# Side-chain substitutions in a minibinder against an archaeal RelE/StbE mRNA interferase

The chosen site on the archaeal mRNA interferase RelE/StbE posed a mixed chemical problem. It combined a strand edge, whose backbone offered hydrogen bonds, with helices that placed hydrophobic side chains close to lysines and glutamates. A binder had to cover the nonpolar surface without stranding the polar groups around it.

Target sequence: MSYSLFISSECKKEIKKLTRKNVQLENILEKKIKDILENPTRFKPLRNELAGHYRVHIMTSFVLIFTVDLEERTVSLVHFSHHDDAYKR

Starting binder, a helical protein of 91 residues: MAFARYFIRLLKGFKKEIKNLSKKERIKVLKELINEAKEEYAFQYKMLLRLYNRSDDPEQKKNLARQIIQLYRDFKEVMKALRKALKEVEQ

Modelled complex:
Amino acid sequence: MSYSLFISSECKKEIKKLTRKNVQLENILEKKIKDILENPTRFKPLRNELAGHYRVHIMTSFVLIFTVDLEERTVSLVHFSHHDDAYKR
Amino acid sequence: MAFARYFIRLLKGFKKEIKNLSKKERIKVLKELINEAKEEYAFQYKMLLRLYNRSDDPEQKKNLARQIIQLYRDFKEVMKALRKALKEVEQ
């Protein structure tokens, strides 16, 4: 069964900022989101304080963080940033 | 559902905090919430439509179509609540 998509307001701002003059990044991000919605638990979950969160790389430089609610069958996009910035915040 | 729930909770929180705001300030905050709801709707609709167009899986396309329909219904519910709150303050 496929999952519903929710994008947080903060993640929306990050996506708009980072893809604004980068059509290639926008296309790759959208393809990855499609793959996530088809089977989100195929991706490797994070541990410890970030349990329940998943991290995927987009191209070589970007990271998308999402959560999965198995009962509601919802994927929530939480954070999208450049790799170096993801760990600082 | 998530779209409507988020904005309705914001409106309820606003109603609890407004006793310290002037009428002019309450109107400004409500107009800002209306604009935010429109921007959130536009962004989420655009993303869902793009995913729908990229999907080759009939079940995924059907689910995305249902999400687009529900998003519009949620948006209408939110806008109705916000506009009602704005009219009540403007009186």

All structures, and all judgments of whether binding rose, fell or held, were computed rather than measured. Each mutant was made from the best design so far and replaced it only if predicted to be better.

## Y6W/Q44R

Binder Tyr6, in helix 1, grazed target Ser9, while Gln44, in helix 2, hydrogen-bonded to the backbone of target Ile7. Checked in silico, Y6W/Q44R looked like a downgrade. No reliable binding pose emerged. Either larger side chain may have crowded the interface, but their effects could not be separated.

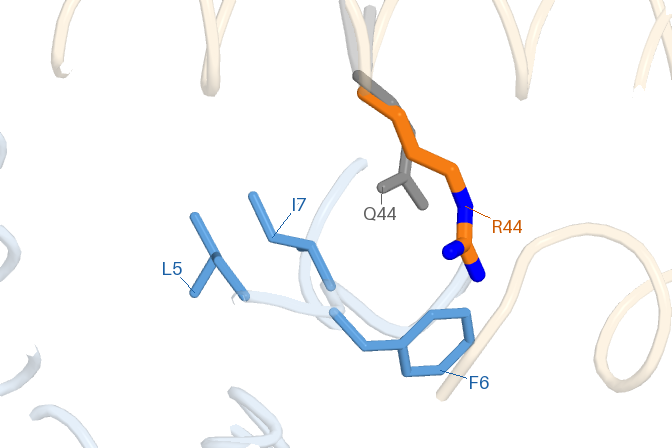
Q44R overlaid on the earlier pose near target Leu5, Phe6 and Ile7, with the old side chain gray, the new one orange and target residues blue. In every panel, a dashed line is a polar contact in that particular model; only those that persist from model to model count as bonds in the text.

## F7H

Binder Phe7, in helix 1, had no lasting contact with the target. The F7H mutant was predicted to outperform the starting design and was carried forward. His7 made no lasting contact either, although binder Gln44 gained a hydrogen bond to the backbone of target Leu5. Any benefit was probably indirect.

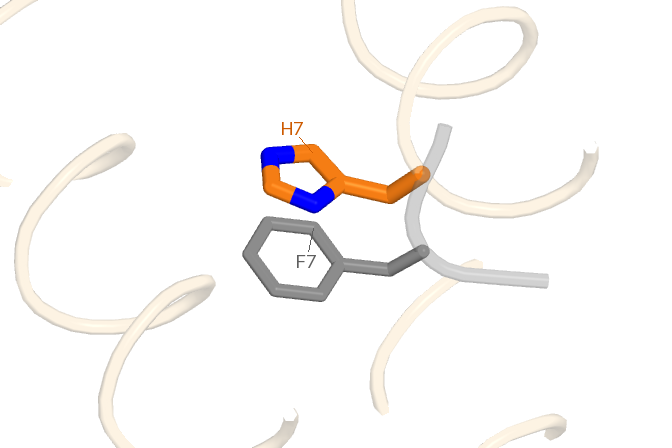
F7H, with no target residue near enough to be drawn.

## E36Q/Q67Y

Binder Glu36, in helix 2, brushed target Ser9. Gln67, in helix 3, lay against target Ser4 and hydrogen-bonded to the backbone of Tyr3 and Leu5. The computed effect of E36Q/Q67Y on binding was a large reduction, and the complex could not be modelled with confidence. The pair removed both a charge and an amide suited to the strand edge, so neither alone could be blamed.

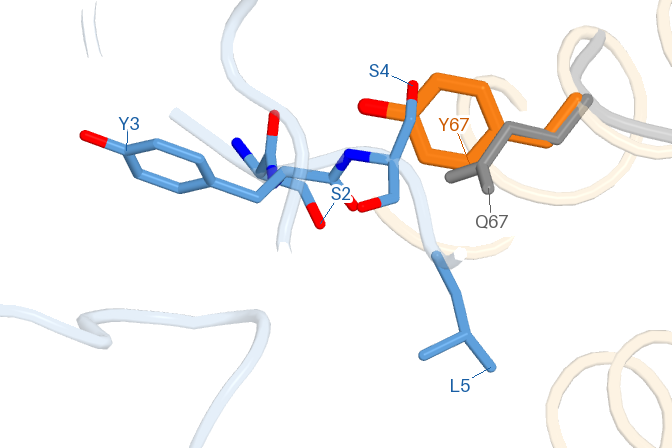
Q67Y overlaid on the earlier pose beside target Ser2, Tyr3, Ser4 and Leu5.

## Q67F

Here binder Gln67, with its two backbone partners, was mutated alone. With Q67F applied, predicted binding was greatly reduced, again without a dependable pose. Like tyrosine, phenylalanine is bulky and cannot reproduce the amide's paired donor and acceptor, which plausibly mattered against exposed backbone.

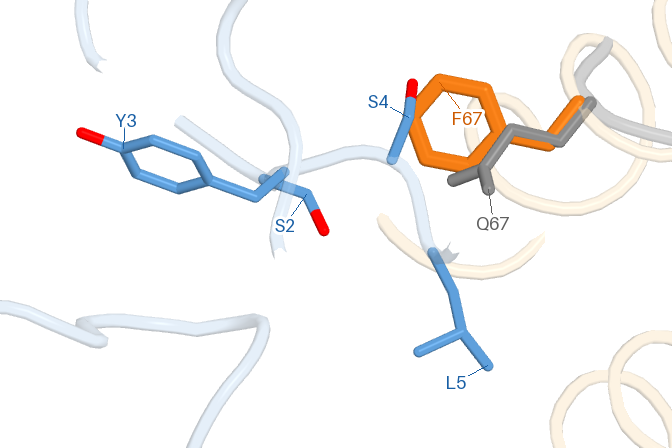
Q67F overlaid on the earlier pose beside target Ser2, Tyr3, Ser4 and Leu5.

## E40D

Binder Glu40, in helix 2, touched target Ser9 and Lys12, forming a hydrogen bond with the first and a salt bridge with the second. E40D sent predicted binding sharply up and was retained. Asp40 kept all these interactions, while binder Tyr6 now rested on target Ser8 and hydrogen-bonded to both the side chain and backbone of Ser9. Shortening the acid by one methylene may have let helix 1 settle closer.

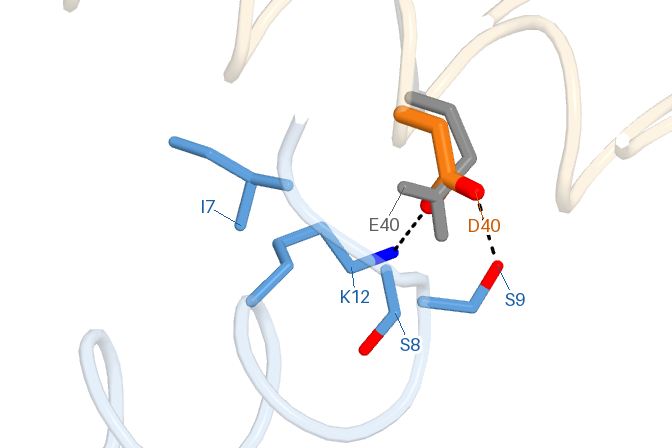
E40D with target Ile7, Ser8, Ser9 and Lys12.

## F3H

Binder Phe3, in helix 1, only skimmed target Phe6. In the models, the F3H mutant performed far worse than the best design so far. His3 lay against target Phe6, but binder Tyr6 lost its packing on Ser8 and Ser9 and its bond to the Ser9 backbone. The hydrophobic ring may have helped position helix 1.

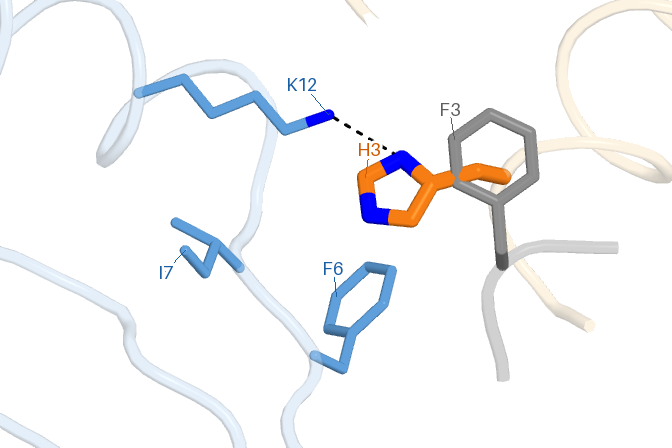
F3H with target Phe6, Ile7 and Lys12.

## Y6F/D40E

Binder Tyr6 contacted target Phe6, Ser8 and Ser9, and Asp40 engaged Ser9 and Lys12. On computational checking, Y6F/D40E appeared to be a major downgrade. Without the hydroxyl, binder Phe6 touched only target Phe6. Glu40 kept the aspartate's contacts, but salt bridges from binder Glu36 to target Lys13 and from binder Glu39 to target Lys12 disappeared. Undoing E40D could itself have explained the loss, leaving the hydroxyl's contribution uncertain.

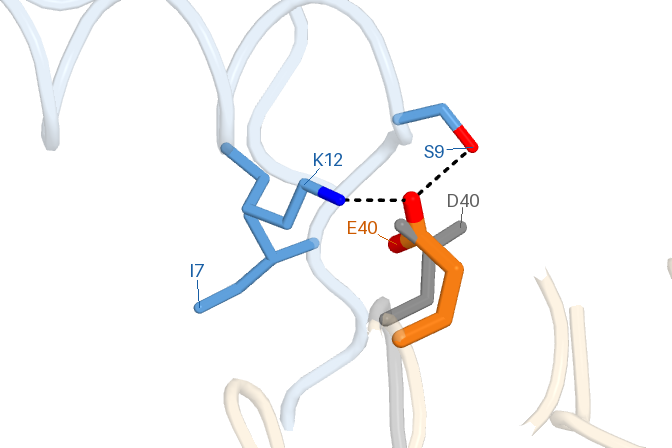
D40E with target Ile7, Ser9 and Lys12.

## L51Q

Binder Leu51, in helix 2, sat against target Ile33 and Lys34. Set against L51Q, the best design so far was predicted to remain much the better binder. The mutant had no credible pose, perhaps because a polar amide was a poor partner for isoleucine and the hydrocarbon stem of lysine.

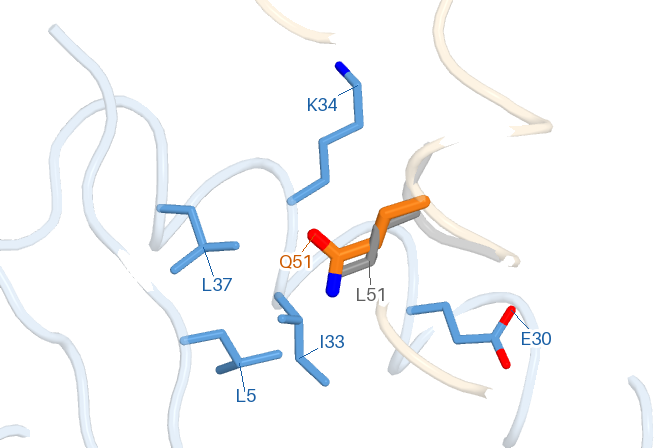
L51Q overlaid on the earlier pose among target Leu5, Glu30, Ile33, Lys34 and Leu37.

## L51D

The same leucine was next replaced by an acid, within the patch containing target Lys34. The modelled effect of L51D was a steep reduction in binding, and the pose was again uncertain. Both substitutions suggested a need for nonpolar surface here, and a carboxylate may also have been repelled by target Glu30.

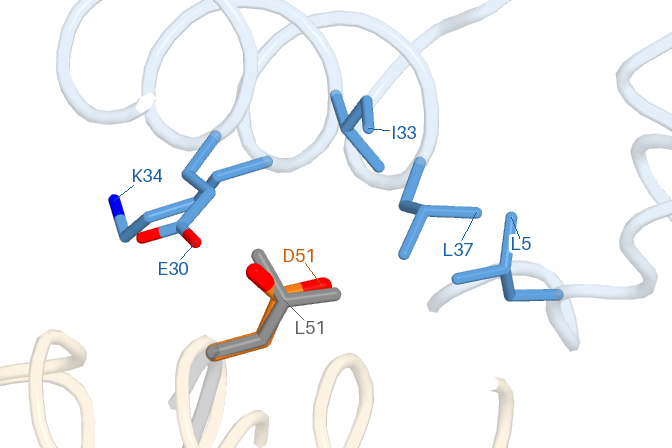
L51D overlaid on the earlier pose among target Leu5, Glu30, Ile33, Lys34 and Leu37.

## R54K

Binder Arg54, in helix 2, hydrogen-bonded to target Asn27 and formed a salt bridge with Glu30, close to the like charge of Lys31. With R54K in place, binding was expected to be maintained, so arginine stayed. Lys54 kept only the salt bridge, and binder Leu51 slipped off target Ile33 and Lys34. A positive charge apparently sufficed.

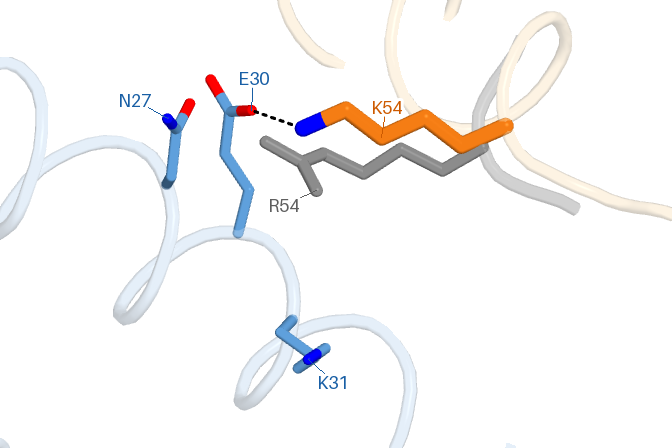
R54K with target Asn27, Glu30 and Lys31.

## Q44M

Binder Gln44 touched target Ile7 and hydrogen-bonded to the backbone of Leu5 and Ile7. Q44M left predicted binding about level and was not adopted. Met44 lay across target Leu5, Phe6 and Ile7, so nonpolar packing may have compensated for the lost hydrogen bonds.

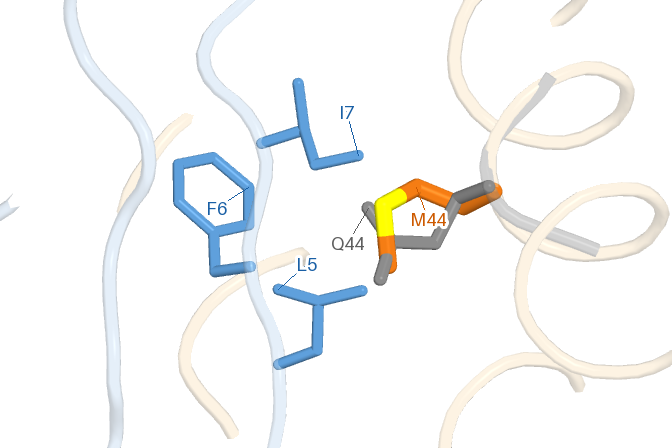
Q44M with target Leu5, Phe6 and Ile7.

## R50T

Binder Arg50, in helix 2, formed salt bridges with target Glu26 and Glu30. The R50T mutant performed on par with the best design so far in the calculations and was set aside. Thr50 still touched Glu30 but made neither bridge. These ion pairs probably added little, as is common where water competes for the charges.

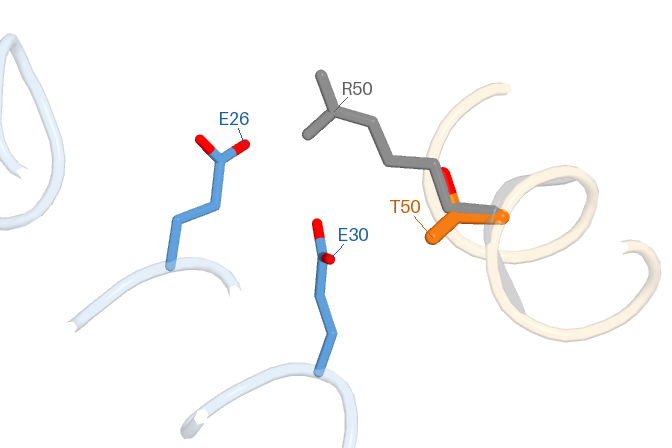
R50T with target Glu26 and Glu30.

## H7Y

Binder His7 by now lightly touched target Ser9. Examined in silico, H7Y looked like a step down. Tyr7 touched Ser9 just as lightly, but neighboring binder Tyr6 lost its contact with target Ser8 and its bond to the Ser9 side chain. Histidine had now outdone both larger rings, hinting that bulk here disturbed helix 1.

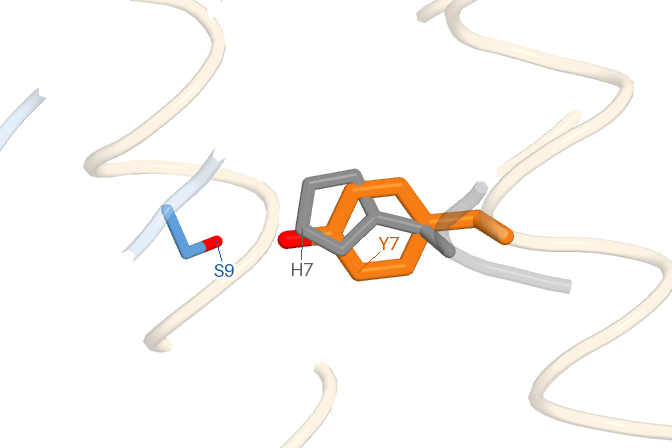
H7Y with target Ser9.

## F3R

Binder Phe3, at the fringe of target Phe6, was exchanged for a long cation. Had F3R gone ahead, the existing design was predicted to remain far superior. Arg3 reached target Phe6, but binder Ala2 and Tyr6 lost contact with that ring, and Tyr6 also left Ser8. As with histidine, a more polar residue seemed to unsettle the helix.

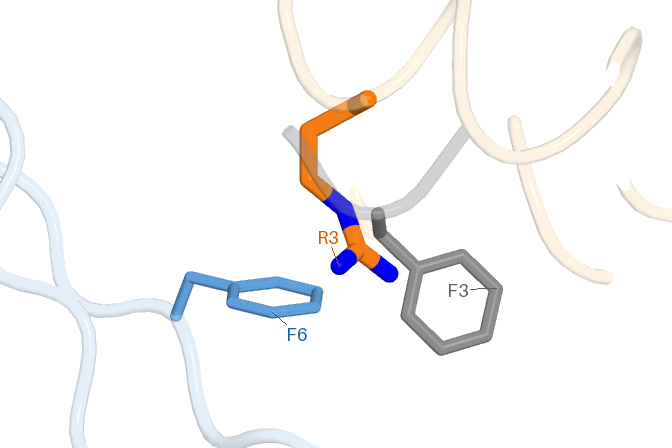
F3R with target Phe6.

## Q44G

This mutation deleted the binder side chain that bonded to the backbone of target Leu5 and Ile7. The predicted effect of Q44G was a large drop in binding. Gly44 made no persistent contact, and binder Tyr6 lost its hold on target Ser8 and Ser9. Since methionine was tolerated, the likely cause was unfilled space or glycine's weakening of the helix.

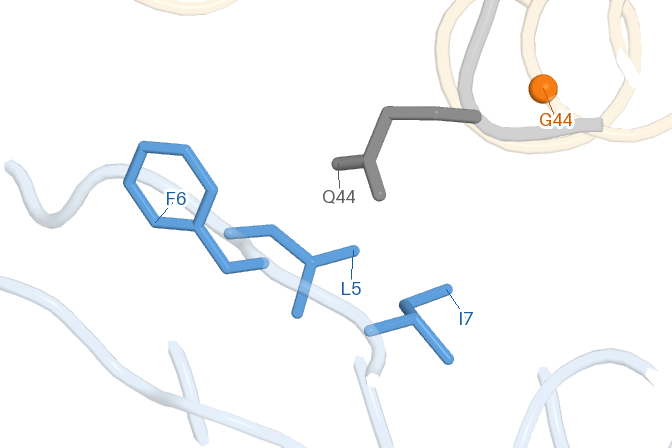
Q44G with target Leu5, Phe6 and Ile7.

## Q67L

Binder Gln67, bonded to the backbone of target Tyr3 and Leu5, was replaced by a nonpolar residue of similar size. With Q67L applied, modelled binding was much reduced. Leu67 kept only the contact with Ser4, and binder Tyr6 lost its bonds to target Ser9, although binder Arg5 gained a salt bridge with target Glu72. Missing hydrogen bonds explained all the substitutions at position 67 better than bulk did.

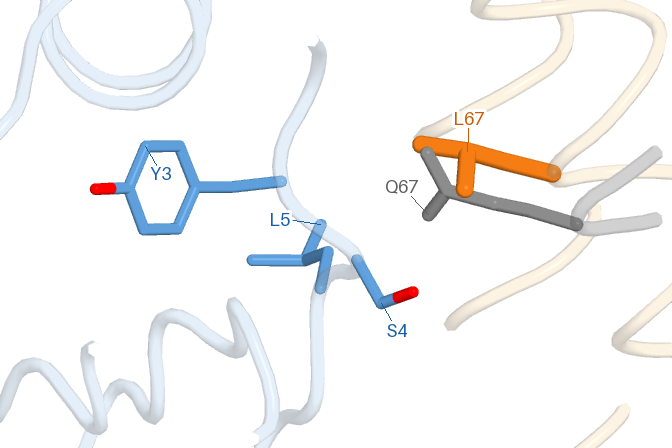
Q67L with target Tyr3, Ser4 and Leu5.

## N20K/Q60F

Binder Asn20, in helix 1, had no stable target contact, and Gln60, in helix 3, just reached target Ser2 and Glu38. N20K/Q60F moved predicted binding up, and both mutations were kept. Lys20 stayed clear of the target, whereas Phe60 packed against Ser2, Lys34, Leu37 and Glu38. Binder Asn63 gained a hydrogen bond to target Ser2, while binder Asp57 came near the like charge of Glu38. The ring's wider coverage was a plausible explanation, but neither mutation was tested alone.

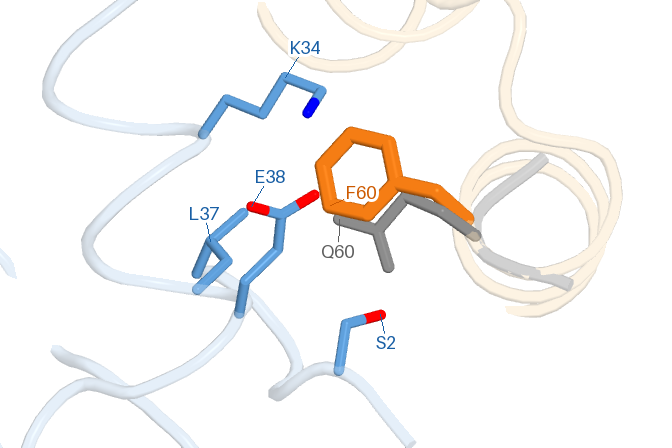
Q60F with target Ser2, Lys34, Leu37 and Glu38.

## The resulting design

The best design overall carried F7H, N20K, E40D and Q60F. It had a confidently modelled interface and was predicted to bind far better than the starting design.

Final sequence: MAFARYHIRLLKGFKKEIKKLSKKERIKVLKELINEAKEDYAFQYKMLLRLYNRSDDPEFKKNLARQIIQLYRDFKEVMKALRKALKEVEQ

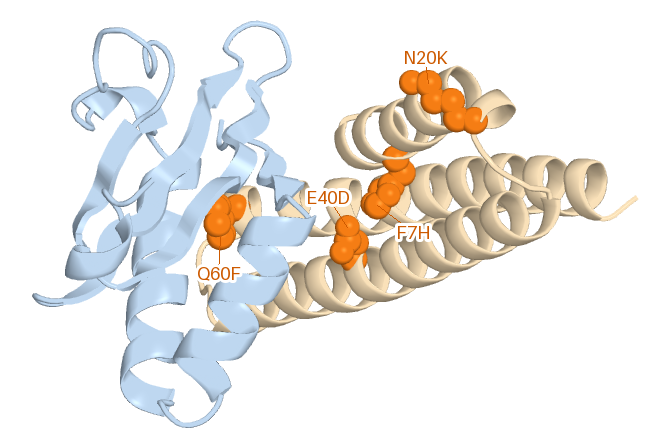
The whole final complex, with the target pale blue, the binder pale orange and side chains that differ from the start as orange spheres.

## What this target asks of a binder

Along the target's strand, the predictions favored glutamine at binder position 67 for backbone hydrogen bonding, and glutamine or methionine at 44. Near target Ser9 and Lys12, they favored the short acid Asp40, accompanied by hydrogen bonds from Tyr6 and supported, apparently indirectly, by Phe3 and His7.

On the target's helices, they favored nonpolar Leu51 and, more tentatively, Phe60. Binder Phe43, Met47 and Leu48 covered target Ile15, Ile7, Ile33 and Leu5 but were never varied. Facing target Glu30, position 54 accepted either arginine or lysine, and position 50 did not need its charge.

The predictions argued against polar residues at binder positions 3 and 51, larger rings at 7, glycine at 44, and aromatic or aliphatic replacements for the amide at 67.